# Changes to a minibinder against 3-hydroxyacyl-[acyl-carrier-protein] dehydratase

The target was 3-hydroxyacyl-[acyl-carrier-protein] dehydratase from unclassified Candidatus Bipolaricaulota.

Target sequence: MDIEEIKDAIALRYPYLLVDRVVESDGEKLVALKNVTINEPFFQGHFPEPGPSVMPGTMIVEGMAQVSGLLARKVLGEEGIGYLVGVDGAKFRQKVTPGDQLILKAEKNRVRSSLCKVDVKAFVDEELVAEAEITLAF

Starting binder: GEEEDFEVYQRVVAVELRVYQRLARRYVREMERRSGEDPEEVYDELEEAFFEALLRLVAAHGRLYRALRAAR

This is the structural model for those sequences.
């Protein structure tokens, strides 16, 4: 799934859209990527000079929420907008910096008629950098 | 060192995550309050406001990182 197909699937646009490509999906799992560049708007003040440029943990979580939304659409067959209602078990194990390719691996955990829980793990160079459970409502 | 810098990053992320969740709850409440309006238009407006607020909070918490570094 390329960026044009992703834009058809979710309403988010520049500068909010944090998923560049979906590389695998099968209704239980979805793997996507985000190329993290120095030109991301969230590097303004994160951190202030002379501090380093580090991707905010909340932006990683937002990426996780977007990937979870893409997976939930496939699982539920929904065309609607999912709302983030919960983030649980969030852990940030390594910094993400400009030049990194963030790989977001989402797995369906629990699905009810109006709620979808998704486990998401984020990797850079095959190392786990973050993880969380995302809860979406539809 | 690197471990201490990462510990400061972890403290900043914890604060950021709490505020992020508060913003997300506010966004949901606004969607509910404006349920009589066109949902796509409401979504577009709230999405922009949410992201702008999030960028401001990220910058504010970046200043927290610097303060925590200096205290070490």
């Amino acid at each position: 799934m390329d960026i044009e197909e992703i834009k058809d699937a979710i309403a988010l646009r520049y500068p909010y859209l944090l998923v560049d490509r979906v590389v695998e999906s099968d209704g239980e799992k979805l793997v996507a990527l985000k190329n993290v560049t120095i030109n991301e708007p969230f590097f303004q003040g994160h951190f202030p000079e002379p501090g380093p440029s580090v991707m905010p943990g909340t932006m990683i979580v937002e990426g996780m929420a977007q990937v979870s939304g893409l997976l939930a659409r496939k699982v539920l067959g929904e065309e609607g907008i999912g709302y983030l209602v919960g983030v649980d078990g969030a852990k940030f194990r390594q910094k993400v910096t400009p030049g990194d390719q963030l790989i977001l691996k989402a797995e369906k955990n629990r699905v009810r008629s109006s709620l979808c829980k998704v486990d998401v793990k984020a990797f850079v160079d095959e190392e786990l950098v973050a993880e969380a459970e995302i809860t979406l409502a539809f | 060192g690197e471990e201490e810098d990462f510990e400061v990053y972890q403290r900043v992320v914890a604060v950021e995550l709490r505020v992020y969740q508060r913003l997300a709850r506010r966004y949901v409440r606004e969607m509910e309050r404006r349920s009589g309006e066109d949902p796509e238009e409401v979504y577009d407006e709230l999405e922009e406001a949410f992201f702008e607020a999030l960028l401001r909070l990220v910058a504010a918490h970046g200043r927290l990182y610097r303060a925590l570094r200096a205290a070490r």

Every structure described here, and every gain, loss or neutral effect, was computed rather than measured.

1. Y9→V in the binder's first helix and R63→Q in its second made binding less likely, by the model. Y9 had lain against target H46, F47 and V54 and hydrogen-bonded to the M55 backbone, whereas R63 only grazed target P48. The mutant could not be placed reliably, but valine's shorter reach and missing hydroxyl were plausible causes.

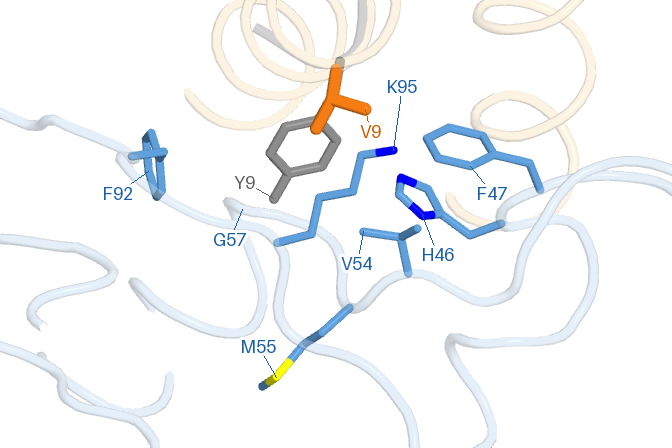
Y9→V overlaid on the earlier pose near target H46, F47, V54 and M55, with the old side chain gray, the new orange and target residues blue. Each close-up shows one of several predicted models, with close polar atoms joined by dashes; the description keeps to bonds found in a majority of the models.

2. With F6→Y and Y20→F, both in helix 1, the model found binding less likely. F6 had rested on target R93, Q94 and K95, and Y20 on target T58, V61, E62 and L84. Phenylalanine could not keep Y20's hydrogen bond to target E62, though without a dependable pose neither change could be singled out.

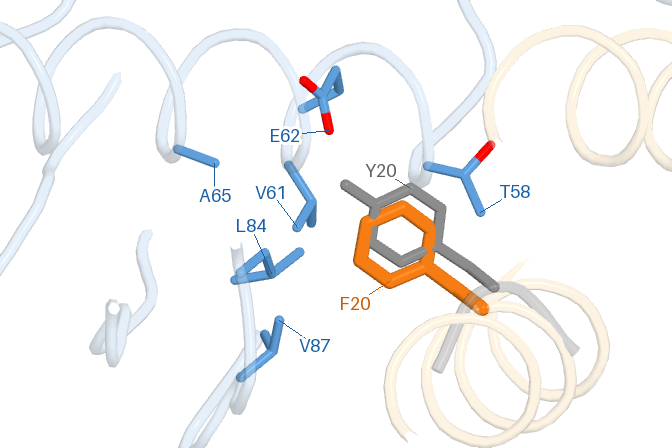
Y20→F among target T58, V61, E62 and L84.

3. V13→D in helix 1 and V58→G in helix 2 lowered the modelled likelihood of binding. V13 had touched target G57 and F92, and V58 target H46 and P56. The new pose was uncertain, but burying a charge is generally costly, and glycine both removes packing and weakens helices.

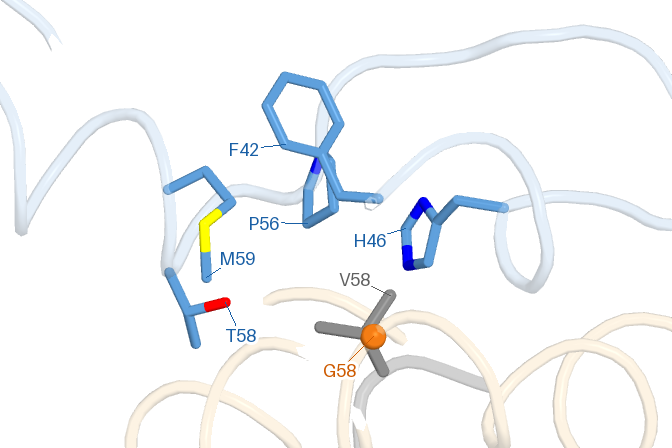
V58→G beside target H46 and P56.

4. The helix 2 changes E47→Q and V58→F made binding more likely, by the model, and this mutant became the running best. Q47 kept glutamate's contact with target L12. F58 retained target H46 and P56 and reached F42, G45 and M59 as well, suggesting that the ring filled space valine had left empty.

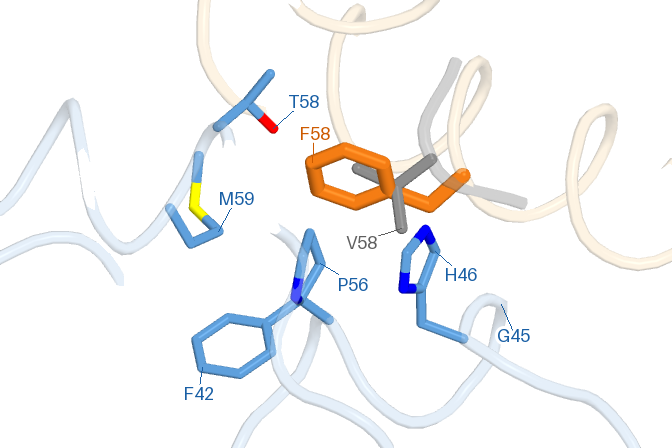
V58→F among target F42, G45, H46, P56 and M59.

5. L54→E and G62→V, in helix 2, gave a mutant predicted to be far less likely to bind. L54 had packed against target M59, while G62 lay close to target G45, F47 and P48. No trustworthy pose emerged; a charge beside methionine or crowding where glycine had been could have been responsible.

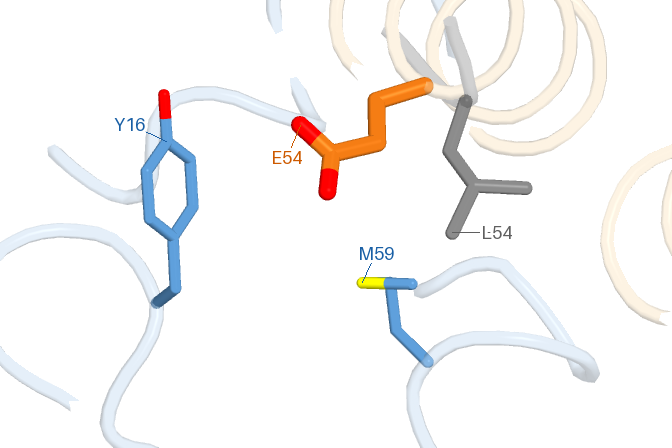
L54→E overlaid on the earlier pose near target Y16 and M59.

6. D44→E and H61→T, also in helix 2, raised the predicted likelihood of binding and were carried forward. Position 44 lost a glancing contact with target A11, and position 61 brushed target H46 instead of F47, which hardly explained the gain. The effect may have been indirect, since binder Y9 regained target F47 and binder Q21 recovered a hydrogen bond to the target V87 backbone.

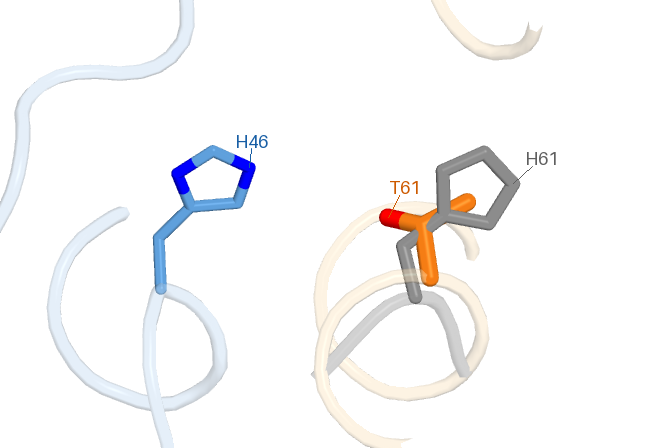
H61→T beside target H46.

7. After Y43→L and F51→I in helix 2, the design was less likely to bind, by the model. Position 43 kept target A11 and I81 but lost L12 and Y83, and position 51 traded target M59 for P15. The smaller aliphatic groups apparently spanned this surface less well than the rings.

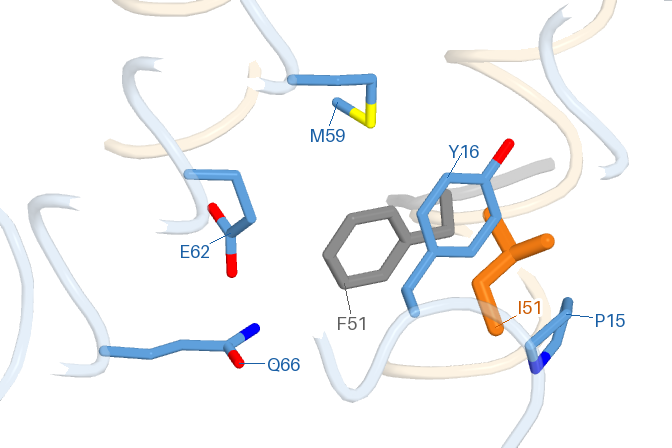
F51→I near target P15, Y16 and M59.

8. E16→I and A24→I in helix 1 left binding far less likely in the model. I16 touched target T58 but could not keep glutamate's hydrogen bond to target H46. I24 packed against target L84 and V85, yet binder Y9 and V13 both lost their hold on target G57, perhaps because the added bulk shifted the helix.

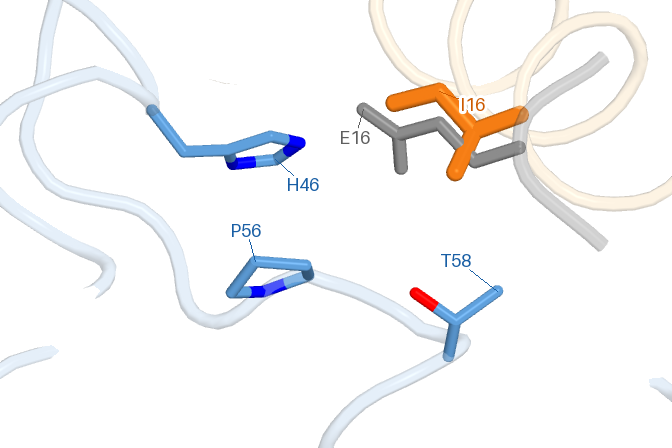
E16→I near target H46, P56 and T58.

9. The mutant carrying Y20→I in helix 1 and L55→M in helix 2 was far less likely to bind, by the model. M55 preserved leucine's contacts with target P41 and F42. I20 kept only target T58, losing V61, L84 and the hydrogen bond to E62, so the missing tyrosine was the likelier cause.

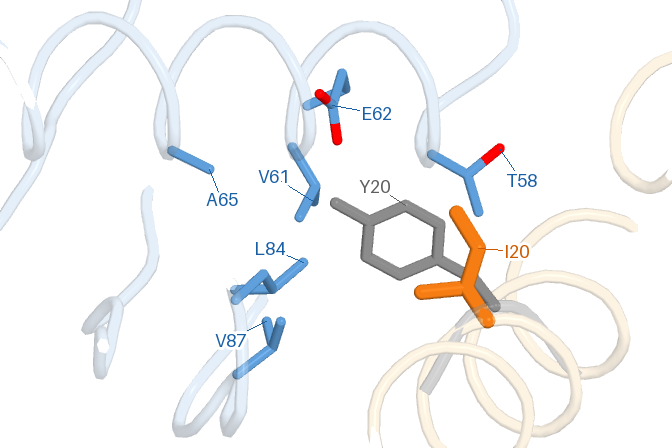
Y20→I among target T58, V61, E62 and L84.

10. Q47→N and L54→F in helix 2 sharply reduced the computed likelihood of binding. N47 still met target L12 and F54 packed against target M59, so the local contacts gave little explanation. Binder L55 lost target F42 and binder F58 lost target T58, hinting that the new ring displaced its neighbors.

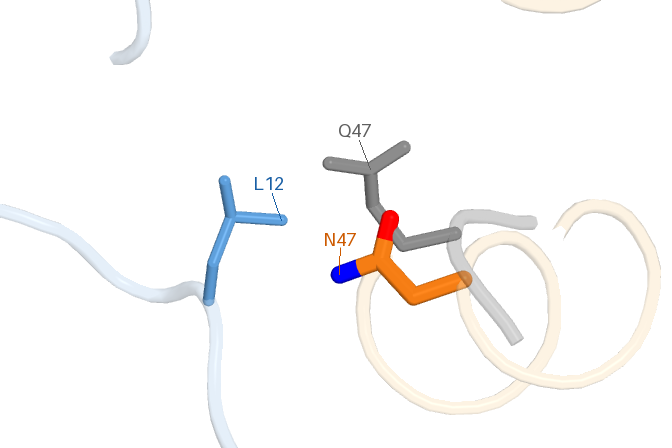
Q47→N beside target L12.

11. With D5→E in helix 1 and E40→F in helix 2, predicted binding was about as likely as before, and neither change was kept. The longer E5 formed a salt bridge with target K95, while F40 only skimmed target A11 and I81. Peripheral salt bridges often add little because water competes for both charges.

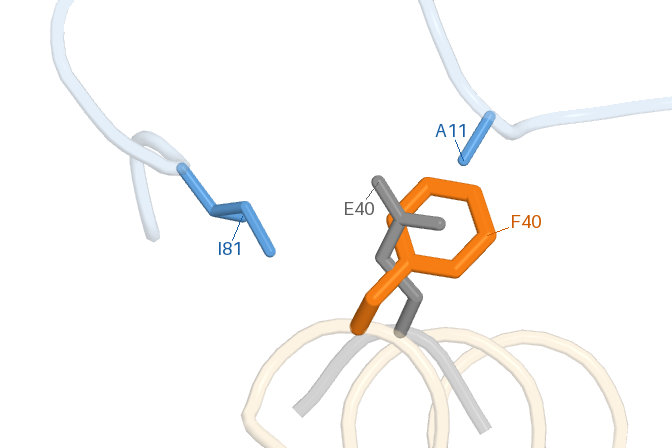
E40→F near target A11 and I81.

12. Pairing Y20→I with Q47→R made binding far less likely, by the model. R47 stayed on target L12 and added a salt bridge to target E62, but I20 again held only target T58. Reaching that glutamate from helix 2 did not appear to make up for the tyrosine.

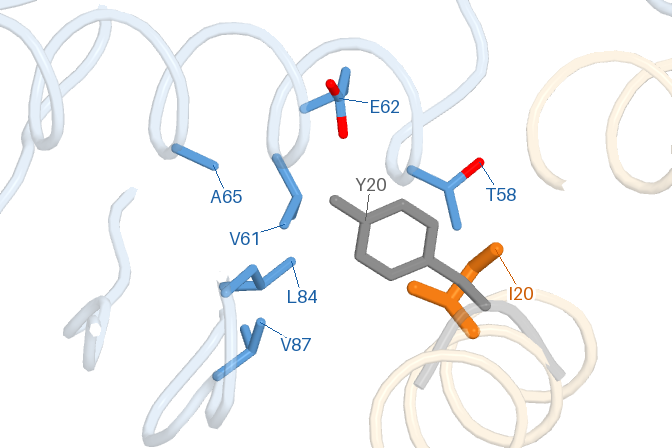
Y20→I with target T58, V61, E62 and L84.

13. E16→D with Q47→R left the modelled likelihood of binding about unchanged, and the running best stood. The shorter D16 touched target T58 instead of hydrogen-bonding to H46, and R47 again paired with target E62. A loss and a gain may have cancelled, or both may have been small. Arginine's tolerance here pointed to I20 as the previous mutant's problem.

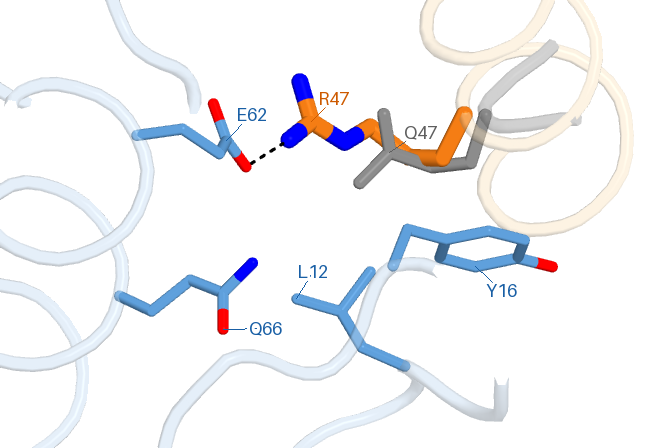
Q47→R near target L12 and E62.

14. F51→L and F58→H in helix 2 produced a design the model judged less likely to bind. L51 kept target Y16 but exchanged M59 for E62, while H58 hydrogen-bonded to target T58 and lost F42. Binder Y9 also lost its bonds to the target M55 and G57 backbones. The new polar contact seemingly did not repay these losses.

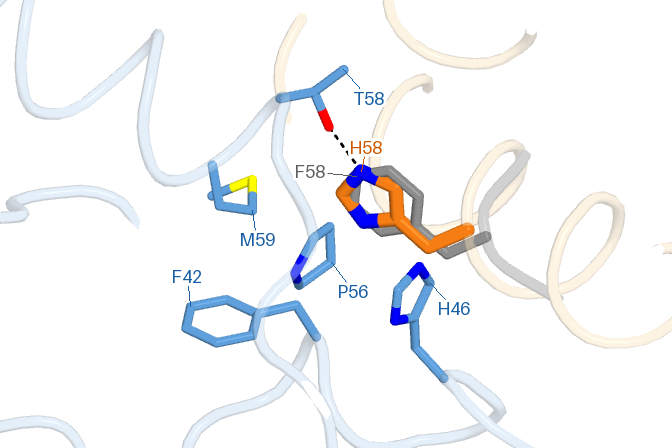
F58→H among target F42, H46, P56, T58 and M59.

15. The adjacent helix 1 changes Y20→T and Q21→F made predicted binding far less likely. T20 hydrogen-bonded to target T58 but lacked tyrosine's broad packing. F21 lay on target G86, with no side-chain amide to bond to the V87 backbone. Either loss could have mattered.

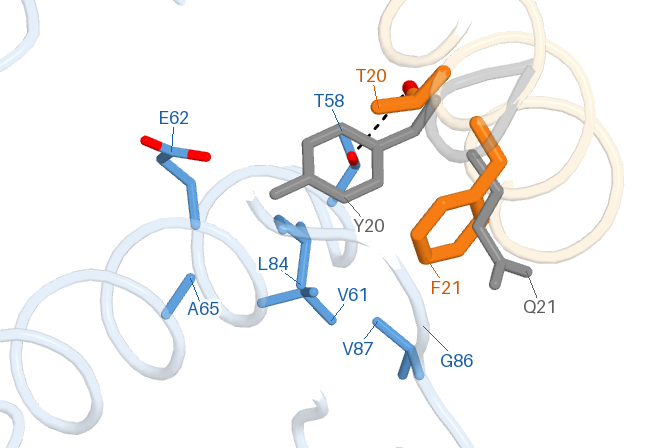
Y20→T and Q21→F near target T58, E62, G86 and V87.

16. Y27→T in helix 1 and A59→N in helix 2 made the design more likely to bind, by the model, giving a new running best. Neither residue at position 27 touched the target consistently. N59 hydrogen-bonded to the backbone of target G45, which alanine had only grazed, and binder R66 gained a bond to the target E49 backbone. These bonds offered a plausible explanation, although the changes were not tested separately.

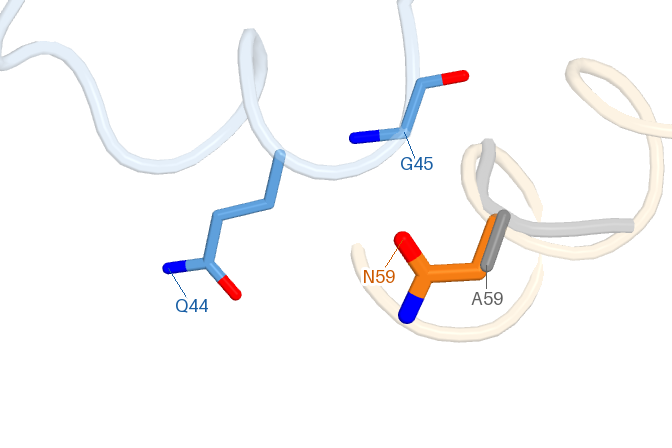
A59→N beside target Q44 and G45.

17. With Y20→R and Q47→R, binding became far less likely in the model. R20 formed a salt bridge with target E62 and kept L84, but lost T58 and V61; R47 simply stayed on target L12. Complementary charge seemed a poor substitute for the ring's fit.

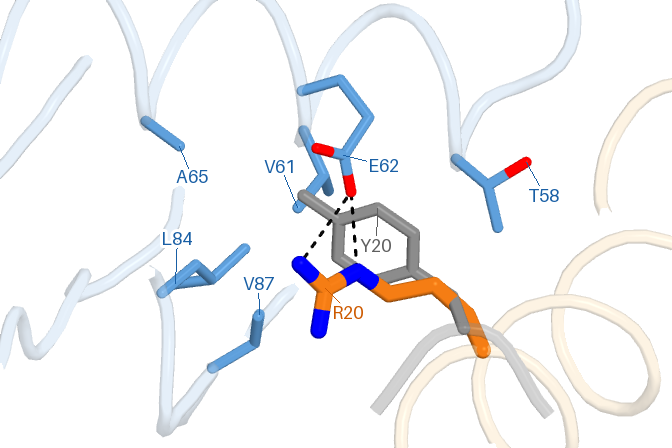
Y20→R among target T58, V61, E62 and L84.

18. V12→A and L17→V, both shortening helix 1 side chains, left the mutant far less likely to bind, by the model. A12 lost a faint contact with target H46, and V17 met target F92 instead of V61. The backbone hydrogen bonds from binder Y9 to target G57 and binder Q21 to target V87 also disappeared, suggesting that the helix sat differently.

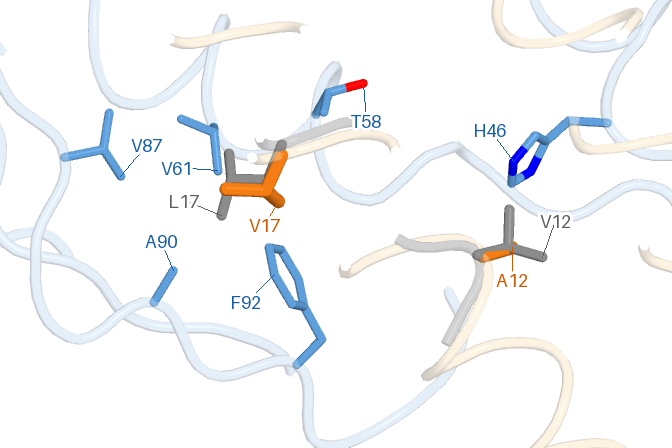
L17→V and V12→A near target H46, V61 and F92.

The best design overall was mutant 16, which carried Y27→T, D44→E, E47→Q, V58→F, A59→N and H61→T. By the model it was far more likely to bind than the starting design, and its interface was predicted with confidence.

Final binder: GEEEDFEVYQRVVAVELRVYQRLARRTVREMERRSGEDPEEVYEELQEAFFEALLRLFNATGRLYRALRAAR

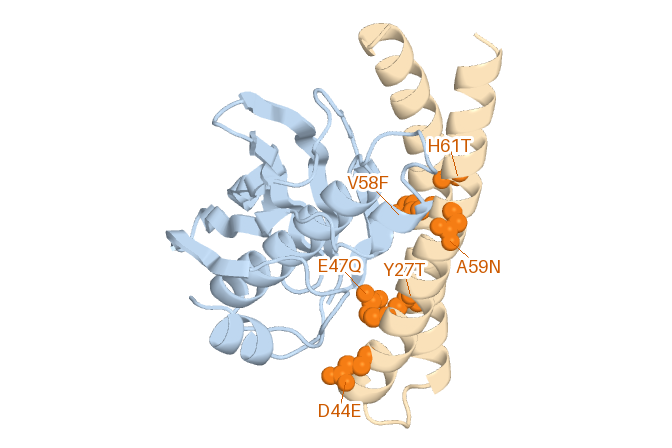
The final complex, with the target pale blue, the binder pale orange and side chains that differ from the start as orange spheres.

The predictions favored aromatic packing supported by hydrogen bonds to the target's backbone. The clearest preference was for tyrosine at binder position 20, covering target T58, V61 and L84 while bonding to E62. Every mutant that replaced it fared worse, although each carried a second change. Elsewhere on helix 1, the favored design used Y9, Q10 and Q21 to bond to the target backbone, and the hydrophobic F6, V13 and L17 for packing.

On helix 2, the predictions favored phenylalanine at 58 against target F42, H46, P56 and M59, rings at 43 and 51, leucine at 54, and asparagine at 59 reaching target G45. Binder position 47 accepted glutamine or arginine. On the evidence of paired changes, the things to avoid were shrinking the aromatic residues or L17, placing acids at 13 or 54, adding bulk at 24, 54 or 62, and giving up a well-packed ring for a salt bridge.